Side-chain changes in a minibinder against a Nitratidesulfovibrio hydrolase

The target is a HAD-superfamily hydrolase, subfamily IA, variant 3, from Nitratidesulfovibrio.

Target sequence: MPDVPSHPSSSTHDKVLLFDWGGTLMRSMPRWQGTSAGWTREEAIPHAPETLHCLATGWRMGLASNACESDEDPIRASLDTIGIGNLFEHIFTWRSVGSPKPWGPFWSHVLRNLKVAPARVVMVGDDWMGDVWGARQAGLCGVWFNPHSDEVREREGVRTIHDFRSLPDVLADLGF

Starting binder sequence: QESREEMKKKFMDPEEGEFQESMRKIAAAYRKFMFERGDLSDEEADEIFREMEREFKEDFREDEEEEFEDEMRRLEQ

Modelled complex:
């Protein structure tokens, strides 16, 4: 009778992707296209949903946002409108954590909940200072999402993407 | 022809501007959040932001100066 491995399969899920919300996964539509209410609507950043679905087979996922006015449930509902709300194990916000990115207490809270080494966590965001540089100060890896220019920032533990379709390749380049 | 100090200033000025803008945005959002919740006085909130800015400013400058020096080494190769 063949032996069945008794260890959990957690090694493929001992790495975590964190994403910023606004400007990284979703964007606001111009107000002039609003309905009778005259307000903006959110839509997915191009290629983000399908890229996250592909990566979710090998990565745990969380949201790391400086949203201060929204609770977890409305945020998850918003992510559900673009088909990704069920991918997020955690939704960490300024509101729920009590401090913002890039401040150390934010990252300390996140790491306590994820229960993996900082170097196994990759923060993806469009705000260089708040998302990427801040994550590096806490020992995470970072991916700067820069859809606005050809500027590339590459440092130890940091890569740049201009399009979400590049994310799997740069994660591999970072050693994941 | 361009001096090393002029090159450093051209590298550093945009980075320091980006730092200041990020801190300003965080401070504005934090004050709005704390006012809405009533959790801290304005004075307590201001002190937290001065501490956060102080903590990061030196570290940010050191990191960007190191990146400038790395760039200079790459250009010398």
């Amino acid at each position: 009778m063949p032996d069945v491995p008794s260890h959990p399969s957690s090694s493929t899920h001992d790495k975590v992707l964190l994403f910023d919300w606004g400007g990284t996964l979703m964007r606001s539509m111009p107000r002039w296209q609003g309905t009778s209410a005259g307000w903006t609507r959110e839509e997915a950043i191009p290629h983000a949903p399908e890229t996250l679905h592909c990566l979710a087979t090998g990565w745990r996922m969380g949201l790391a946002s400086n949203a201060c006015e929204s609770d977890e449930d409305p945020i998850r509902a918003s992510l559900d409108t673009i088909g990704i709300g069920n991918l997020f194990e955690h939704i960490f916000t300024w509101r729920s954590v009590g401090s913002p990115k890039p401040w150390g207490p934010f990252w300390s809270h996140v790491l306590r909940n994820l229960k993996v080494a900082p170097a196994r966590v990759v923060m993806v965001g469009d705000d260089w200072m708040g998302d990427v540089w801040g994550a590096r100060q806490a020992g995470l890896c970072g991916v700067w999402f820069n859809p606005h220019s050809d500027e590339v920032r590459e440092r130890e533990g940091v890569r740049t993407i201009h399009d979400f379709r590049s994310l799997p390749d740069v994660l591999a380049d970072l050693g994941f | 022809q361009e001096s090393r100090e002029e090159m450093k200033k051209k590298f550093m000025d945009p980075e320091e501007g980006e730092f200041q803008e990020s801190m300003r945005k965080i401070a504005a959002a934090y004050r709005k959040f704390m006012f809405e919740r009533g959790d801290l006085s304005d004075e307590e909130a201001d002190e937290i932001f001065r501490e956060m800015e102080r903590e990061f400013k030196e570290d940010f400058r050191e990191d960007e100066e190191e990146e400038f020096e790395d760039e200079m080494r790459r250009l010398e190769q």

All structures and outcomes here are computed rather than measured, with each effect judged by comparing predicted interfaces.

1. Once the binder's glutamate 67 is changed to leucine, the predicted interaction remains about the same. The glutamate, in helix 2, forms a salt bridge with target Arg155, whereas leucine lies against target Trp128, Arg153 and Arg155. Wider packing may offset the lost charge pair. The starting design remains the parent sequence.

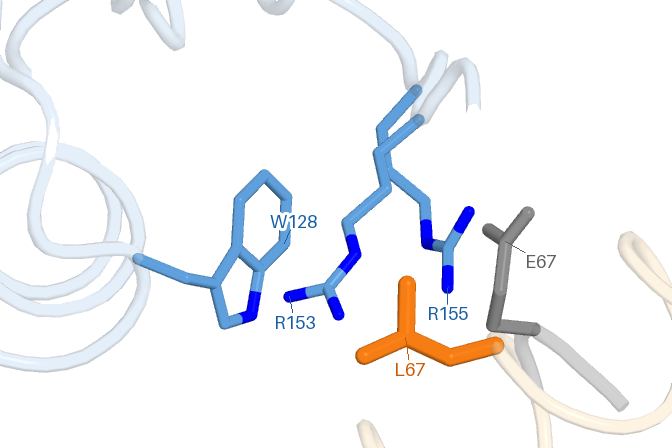
Glutamate 67 (gray) to leucine (orange), with target Trp128, Arg153 and Arg155 (blue) and the old binder superimposed on the new pose. These views use one predicted model apiece and draw its polar contacts as dashes; the description keeps to bonds found in a majority of the models.

2. Lysine 32 to arginine, in binder helix 1, is predicted to be roughly affinity-neutral. Lysine forms a salt bridge with target Glu69, which arginine only grazes. Keeping a positive charge nearby may be enough. The change is not kept.

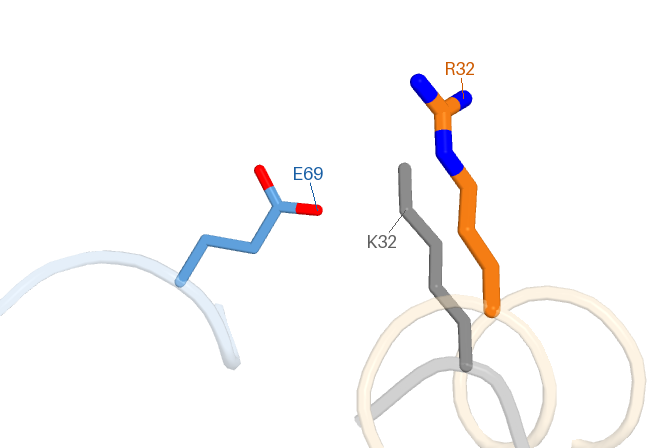
Lysine 32 to arginine, beside target Glu69.

3. With the binder's glutamate 64 changed to aspartate, modelled binding drops sharply. Glutamate pairs with target Arg155, while the mutant cannot be placed on the target with confidence. Aspartate has the same charge but is one methylene shorter, so reach probably matters here. Glutamate stays.

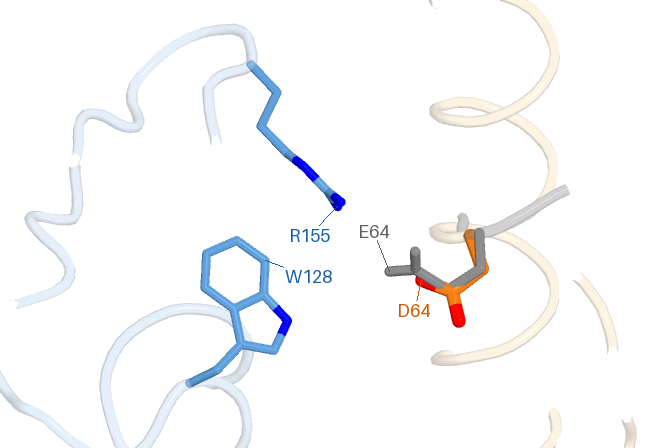
Glutamate 64 to aspartate, with target Trp128 and Arg155.

4. Changing phenylalanine 56 to tyrosine yields a binder expected to grip about as firmly as the parent sequence. Both rings rest on target Pro102, Trp103 and Trp133. Tyrosine adds a hydrogen bond to the backbone of target Gly104, which perhaps only repays the cost of taking its hydroxyl out of water. The change is set aside.

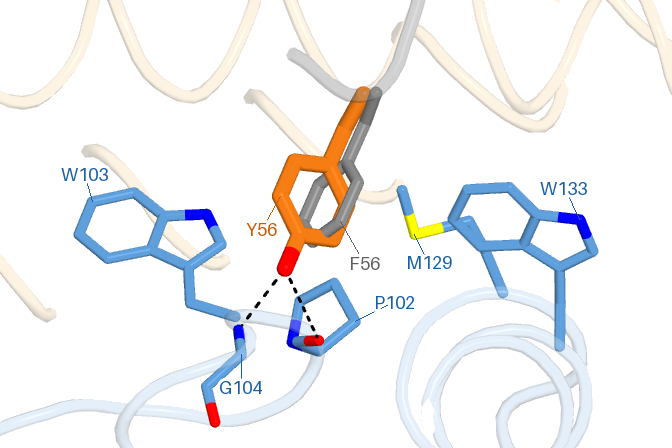
Phenylalanine 56 to tyrosine, among target Pro102, Trp103, Gly104, Met129 and Trp133.

5. Once the binder's phenylalanine 60 is changed to lysine, the predicted interaction weakens greatly. The ring lies against target Met129 and Trp133, and the mutant has no reliable bound position. A charged, flexible chain probably suits this nonpolar patch poorly. Phenylalanine is retained.

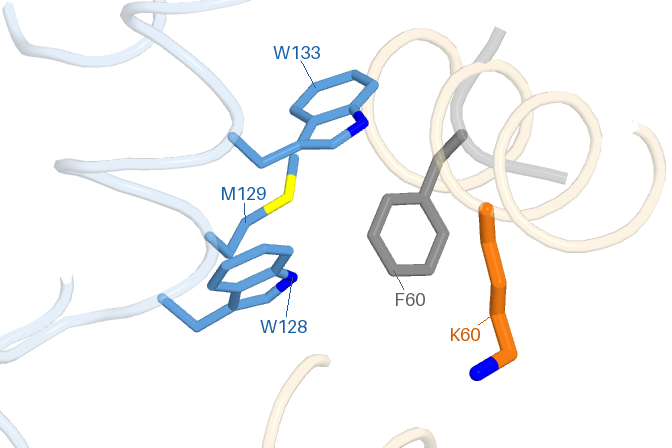
Phenylalanine 60 to lysine, with the mutant superimposed on the earlier design's pose beside target Trp128, Met129 and Trp133.

6. Proline 14 to arginine, in binder helix 1, is predicted to enhance affinity. Proline makes no lasting contact, whereas arginine forms a salt bridge with target Glu151, despite lying near the like charge of target Arg153. Binder Phe60 also gains contact with target Trp128. Both the charge pair and the removal of proline's backbone constraint may contribute. This mutant becomes the parent sequence.

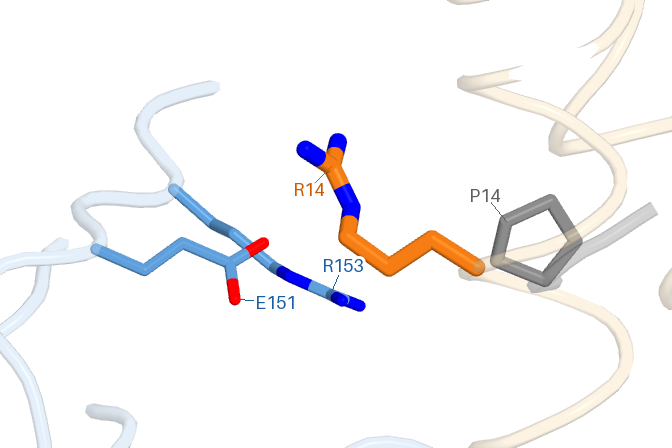
Proline 14 to arginine, with target Glu151 and Arg153.

7. With the binder's phenylalanine 60 changed to methionine, computed binding falls steeply. The ring now touches target Trp128, Met129 and Trp133, but the mutant yields no trustworthy complex and is discarded. Taken with the lysine result, this suggests that the site needs the ring's bulk and flat shape as well as its hydrophobicity.

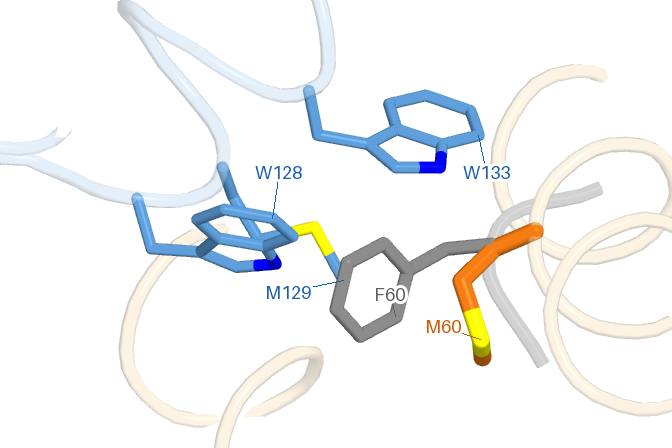
Phenylalanine 60 to methionine, with target Trp128, Met129 and Trp133.

8. Changing phenylalanine 33 to lysine yields a binder predicted to grip more firmly. Both side chains touch target Cys68, so the local contact does not explain the gain. Elsewhere, binder Lys25 gains a salt bridge with target Asp126 and binder Glu51 meets target Trp103, while binder Met23 leaves target Met129. The benefit may come from this wider adjustment. The change is carried forward with Arg14.

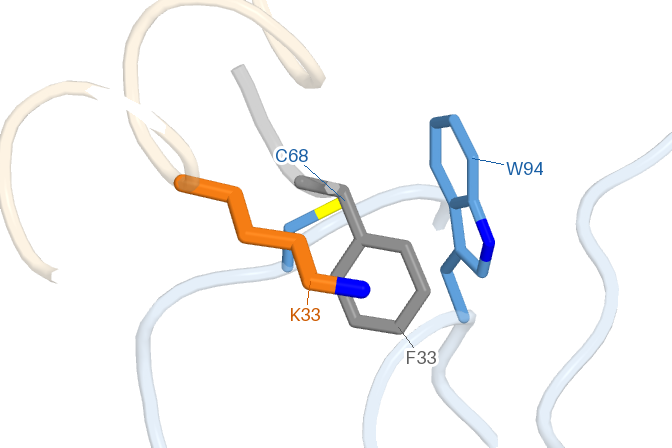
Phenylalanine 33 to lysine, near target Cys68 and Trp94.

9. Once the binder's arginine 14 is changed to lysine, the modelled interaction persists essentially unaltered. Lysine lies against target Glu151 and preserves the salt bridge to it, suggesting that either long, positive side chain serves. Arginine stays in the parent sequence.

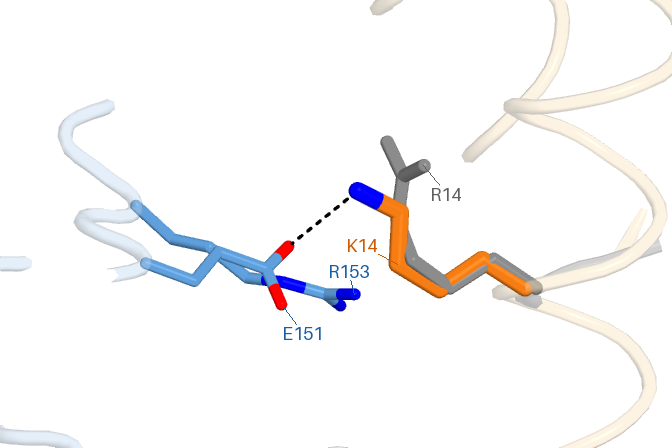
Arginine 14 to lysine, with target Glu151 and Arg153.

10. Glutamate 55 to isoleucine, in binder helix 2, is computed to be affinity-enhancing. Glutamate scarcely reaches target Trp103, whereas isoleucine packs against both it and target Trp133, whose rings probably prefer a nonpolar neighbour. Binder Phe56 loses contact with target Pro102 and Trp103, but binder Glu18 gains a salt bridge with target Arg153, and binder Arg37 a hydrogen bond to the backbone of target Glu69. The change joins the parent sequence.

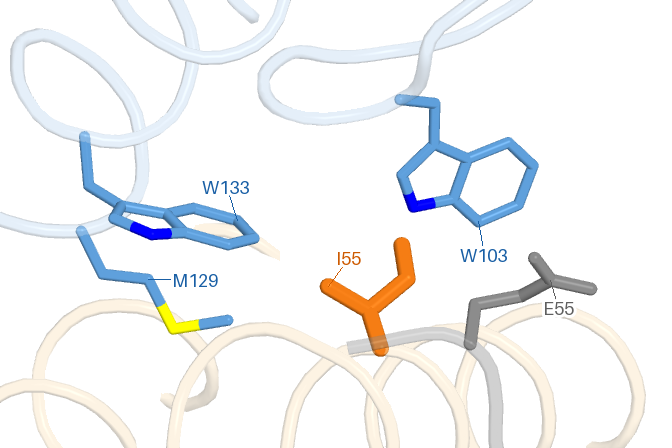
Glutamate 55 to isoleucine, with target Trp103, Met129 and Trp133.

11. With the binder's alanine 29 changed to glycine, predicted binding drops a long way. Alanine's methyl group rests on target Trp94, while glycine merely brushes target Cys68 and Glu69. Binder Ser22 and Met52 also lose their respective contacts with target Met129 and Trp103. Lost packing and a more flexible helix are both plausible causes. Alanine stays.

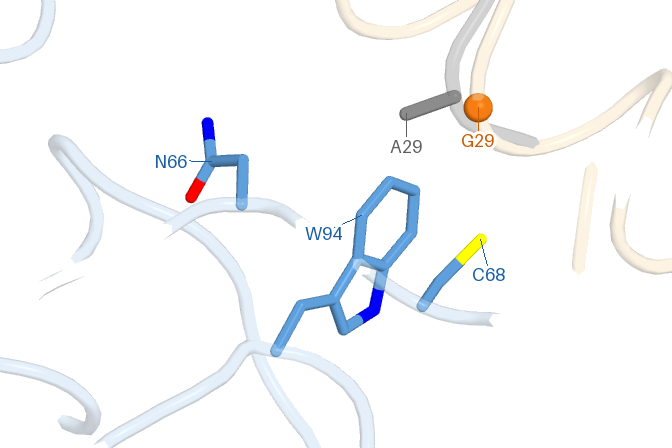
Alanine 29 to glycine, near target Asn66, Cys68 and Trp94.

12. Changing glutamate 51 to arginine gives a binder modelled to hold the target about as firmly as before. Either residue leans on target Trp103, so the contact probably depends more on the side chain's methylene groups than on the sign of its charge. The parent sequence is unchanged.

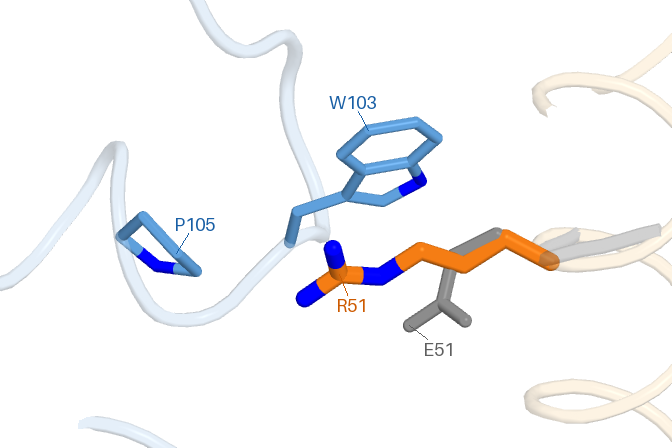
Glutamate 51 to arginine, with target Trp103 and Pro105.

13. Once the binder's lysine 32 is changed to isoleucine, the computed interaction becomes far weaker. Isoleucine still touches target Glu69 but cannot form lysine's salt bridge. Binder Arg37 loses its hydrogen bond to that residue's backbone, and binder Met52 leaves target Trp103. Since arginine was tolerated in an earlier parent sequence, positive charge seems to be what matters. Lysine is retained.

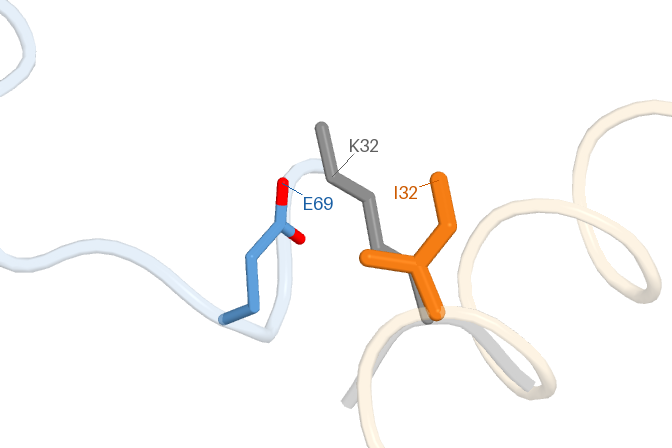
Lysine 32 to isoleucine, beside target Glu69.

14. Methionine 52 to isoleucine, in binder helix 2, is predicted to reduce affinity. Methionine lies across target Pro102 and Trp103, whereas isoleucine makes only glancing contact with target Lys101, Pro102 and Met129. Both are nonpolar, so the shorter, branched chain probably lacks the necessary reach. The change is dropped.

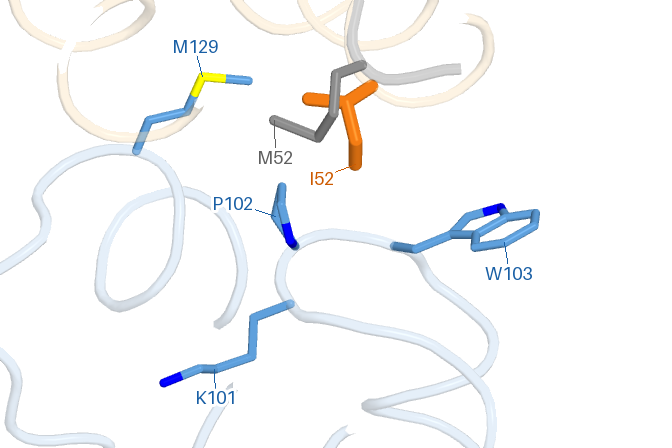
Methionine 52 to isoleucine, among target Lys101, Pro102, Trp103 and Met129.

15. With the binder's aspartate 59 changed to valine, modelled binding falls sharply. Both residues touch target Trp133, leaving no clear local explanation. Binder Phe56 regains target Pro102 and Trp103, but helix 1 loses packing against target Trp128 and Glu69, through Glu18 and Glu36 respectively, along with the salt bridge from Lys25 to target Asp126. Valine may alter how the helices sit. Aspartate stays.

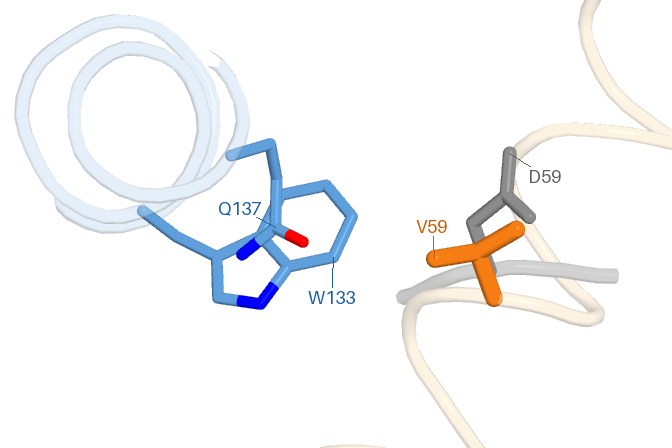
Aspartate 59 to valine, with target Trp133 and Gln137.

16. Changing serine 22 to threonine yields a binder with much the same predicted grip. Threonine keeps serine's hydrogen bond to target Asp127 and packs against that residue in place of target Met129. The shared hydroxyl probably accounts for the tolerance. The change is not adopted.

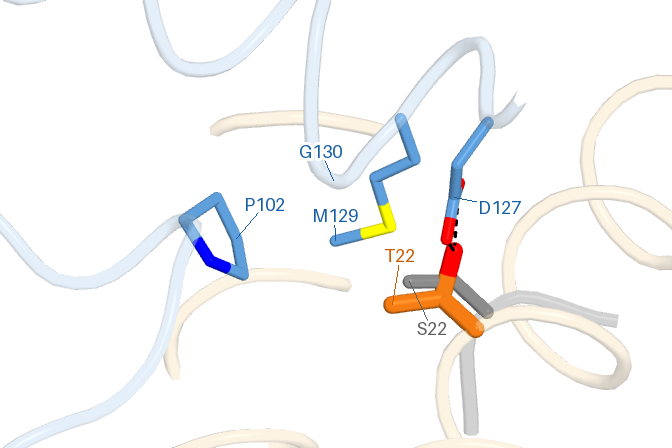
Serine 22 to threonine, with target Pro102, Asp127, Met129 and Gly130.

17. Once the binder's serine 22 is changed to valine, the predicted interaction weakens greatly. Valine keeps the contact with target Met129 but loses the hydrogen bond to target Asp127, and binder Lys25 switches its salt bridge from target Asp126 to Asp127. Valine resembles threonine in shape, which points to the missing hydroxyl as the likely cause. Serine is retained.

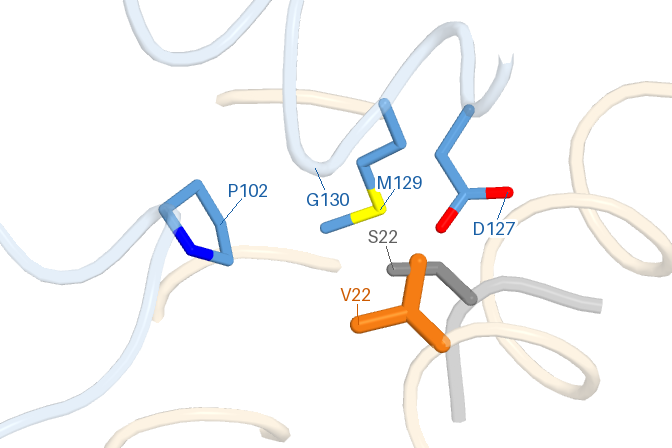
Serine 22 to valine, with target Pro102, Asp127, Met129 and Gly130.

The best design is mutant 10, which combines proline 14 to arginine, phenylalanine 33 to lysine and glutamate 55 to isoleucine. It is predicted to bind far better than the starting design, and its interface is modelled with confidence.

Final binder sequence: QESREEMKKKFMDREEGEFQESMRKIAAAYRKKMFERGDLSDEEADEIFREMERIFKEDFREDEEEEFEDEMRRLEQ

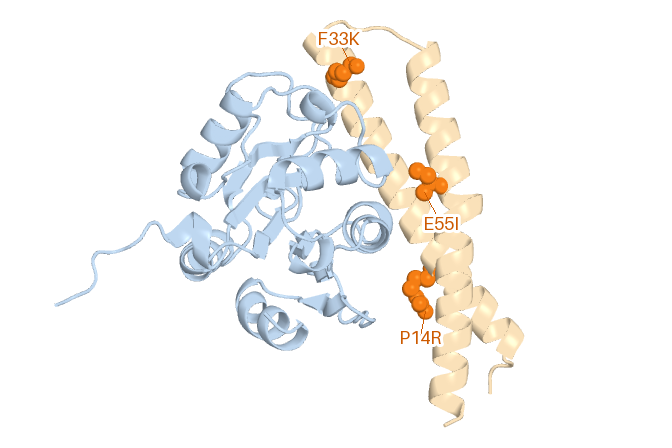
The final complex, with the target in pale blue, the binder in pale orange and the side chains that differ from the start as orange spheres.

The predictions favor a binder that covers the target's tryptophans with closely fitting nonpolar side chains. In helix 1, Ile26, Ala29 and Tyr30 meet target Trp94. In helix 2, the long chain of Met52 reaches target Pro102 and Trp103, Ile55 spans target Trp103 and Trp133, and the aromatic ring of Phe60 rests on target Trp128, Met129 and Trp133.

Around this core, they favor matched polar groups on the binder: arginine or lysine at 14 for target Glu151, a hydroxyl at 22 for target Asp127, a positive charge at 32 for target Glu69, and the full length of glutamate at 64 for target Arg155. Lysine is preferred to phenylalanine at 33, and aspartate to valine at 59, for less evident reasons. Binder positions 51, 56 and 67 accept the alternatives tried without clear gain.

The changes to avoid, on these predictions, are those that remove the ring at 60, the methyl at 29, the hydroxyl at 22 or the charge at 32, or that shorten the reach at 52 or 64. Added hydrophobicity is no general remedy: a branched nonpolar residue improves predicted binding at 55 but greatly weakens it at 22, 32 and 59.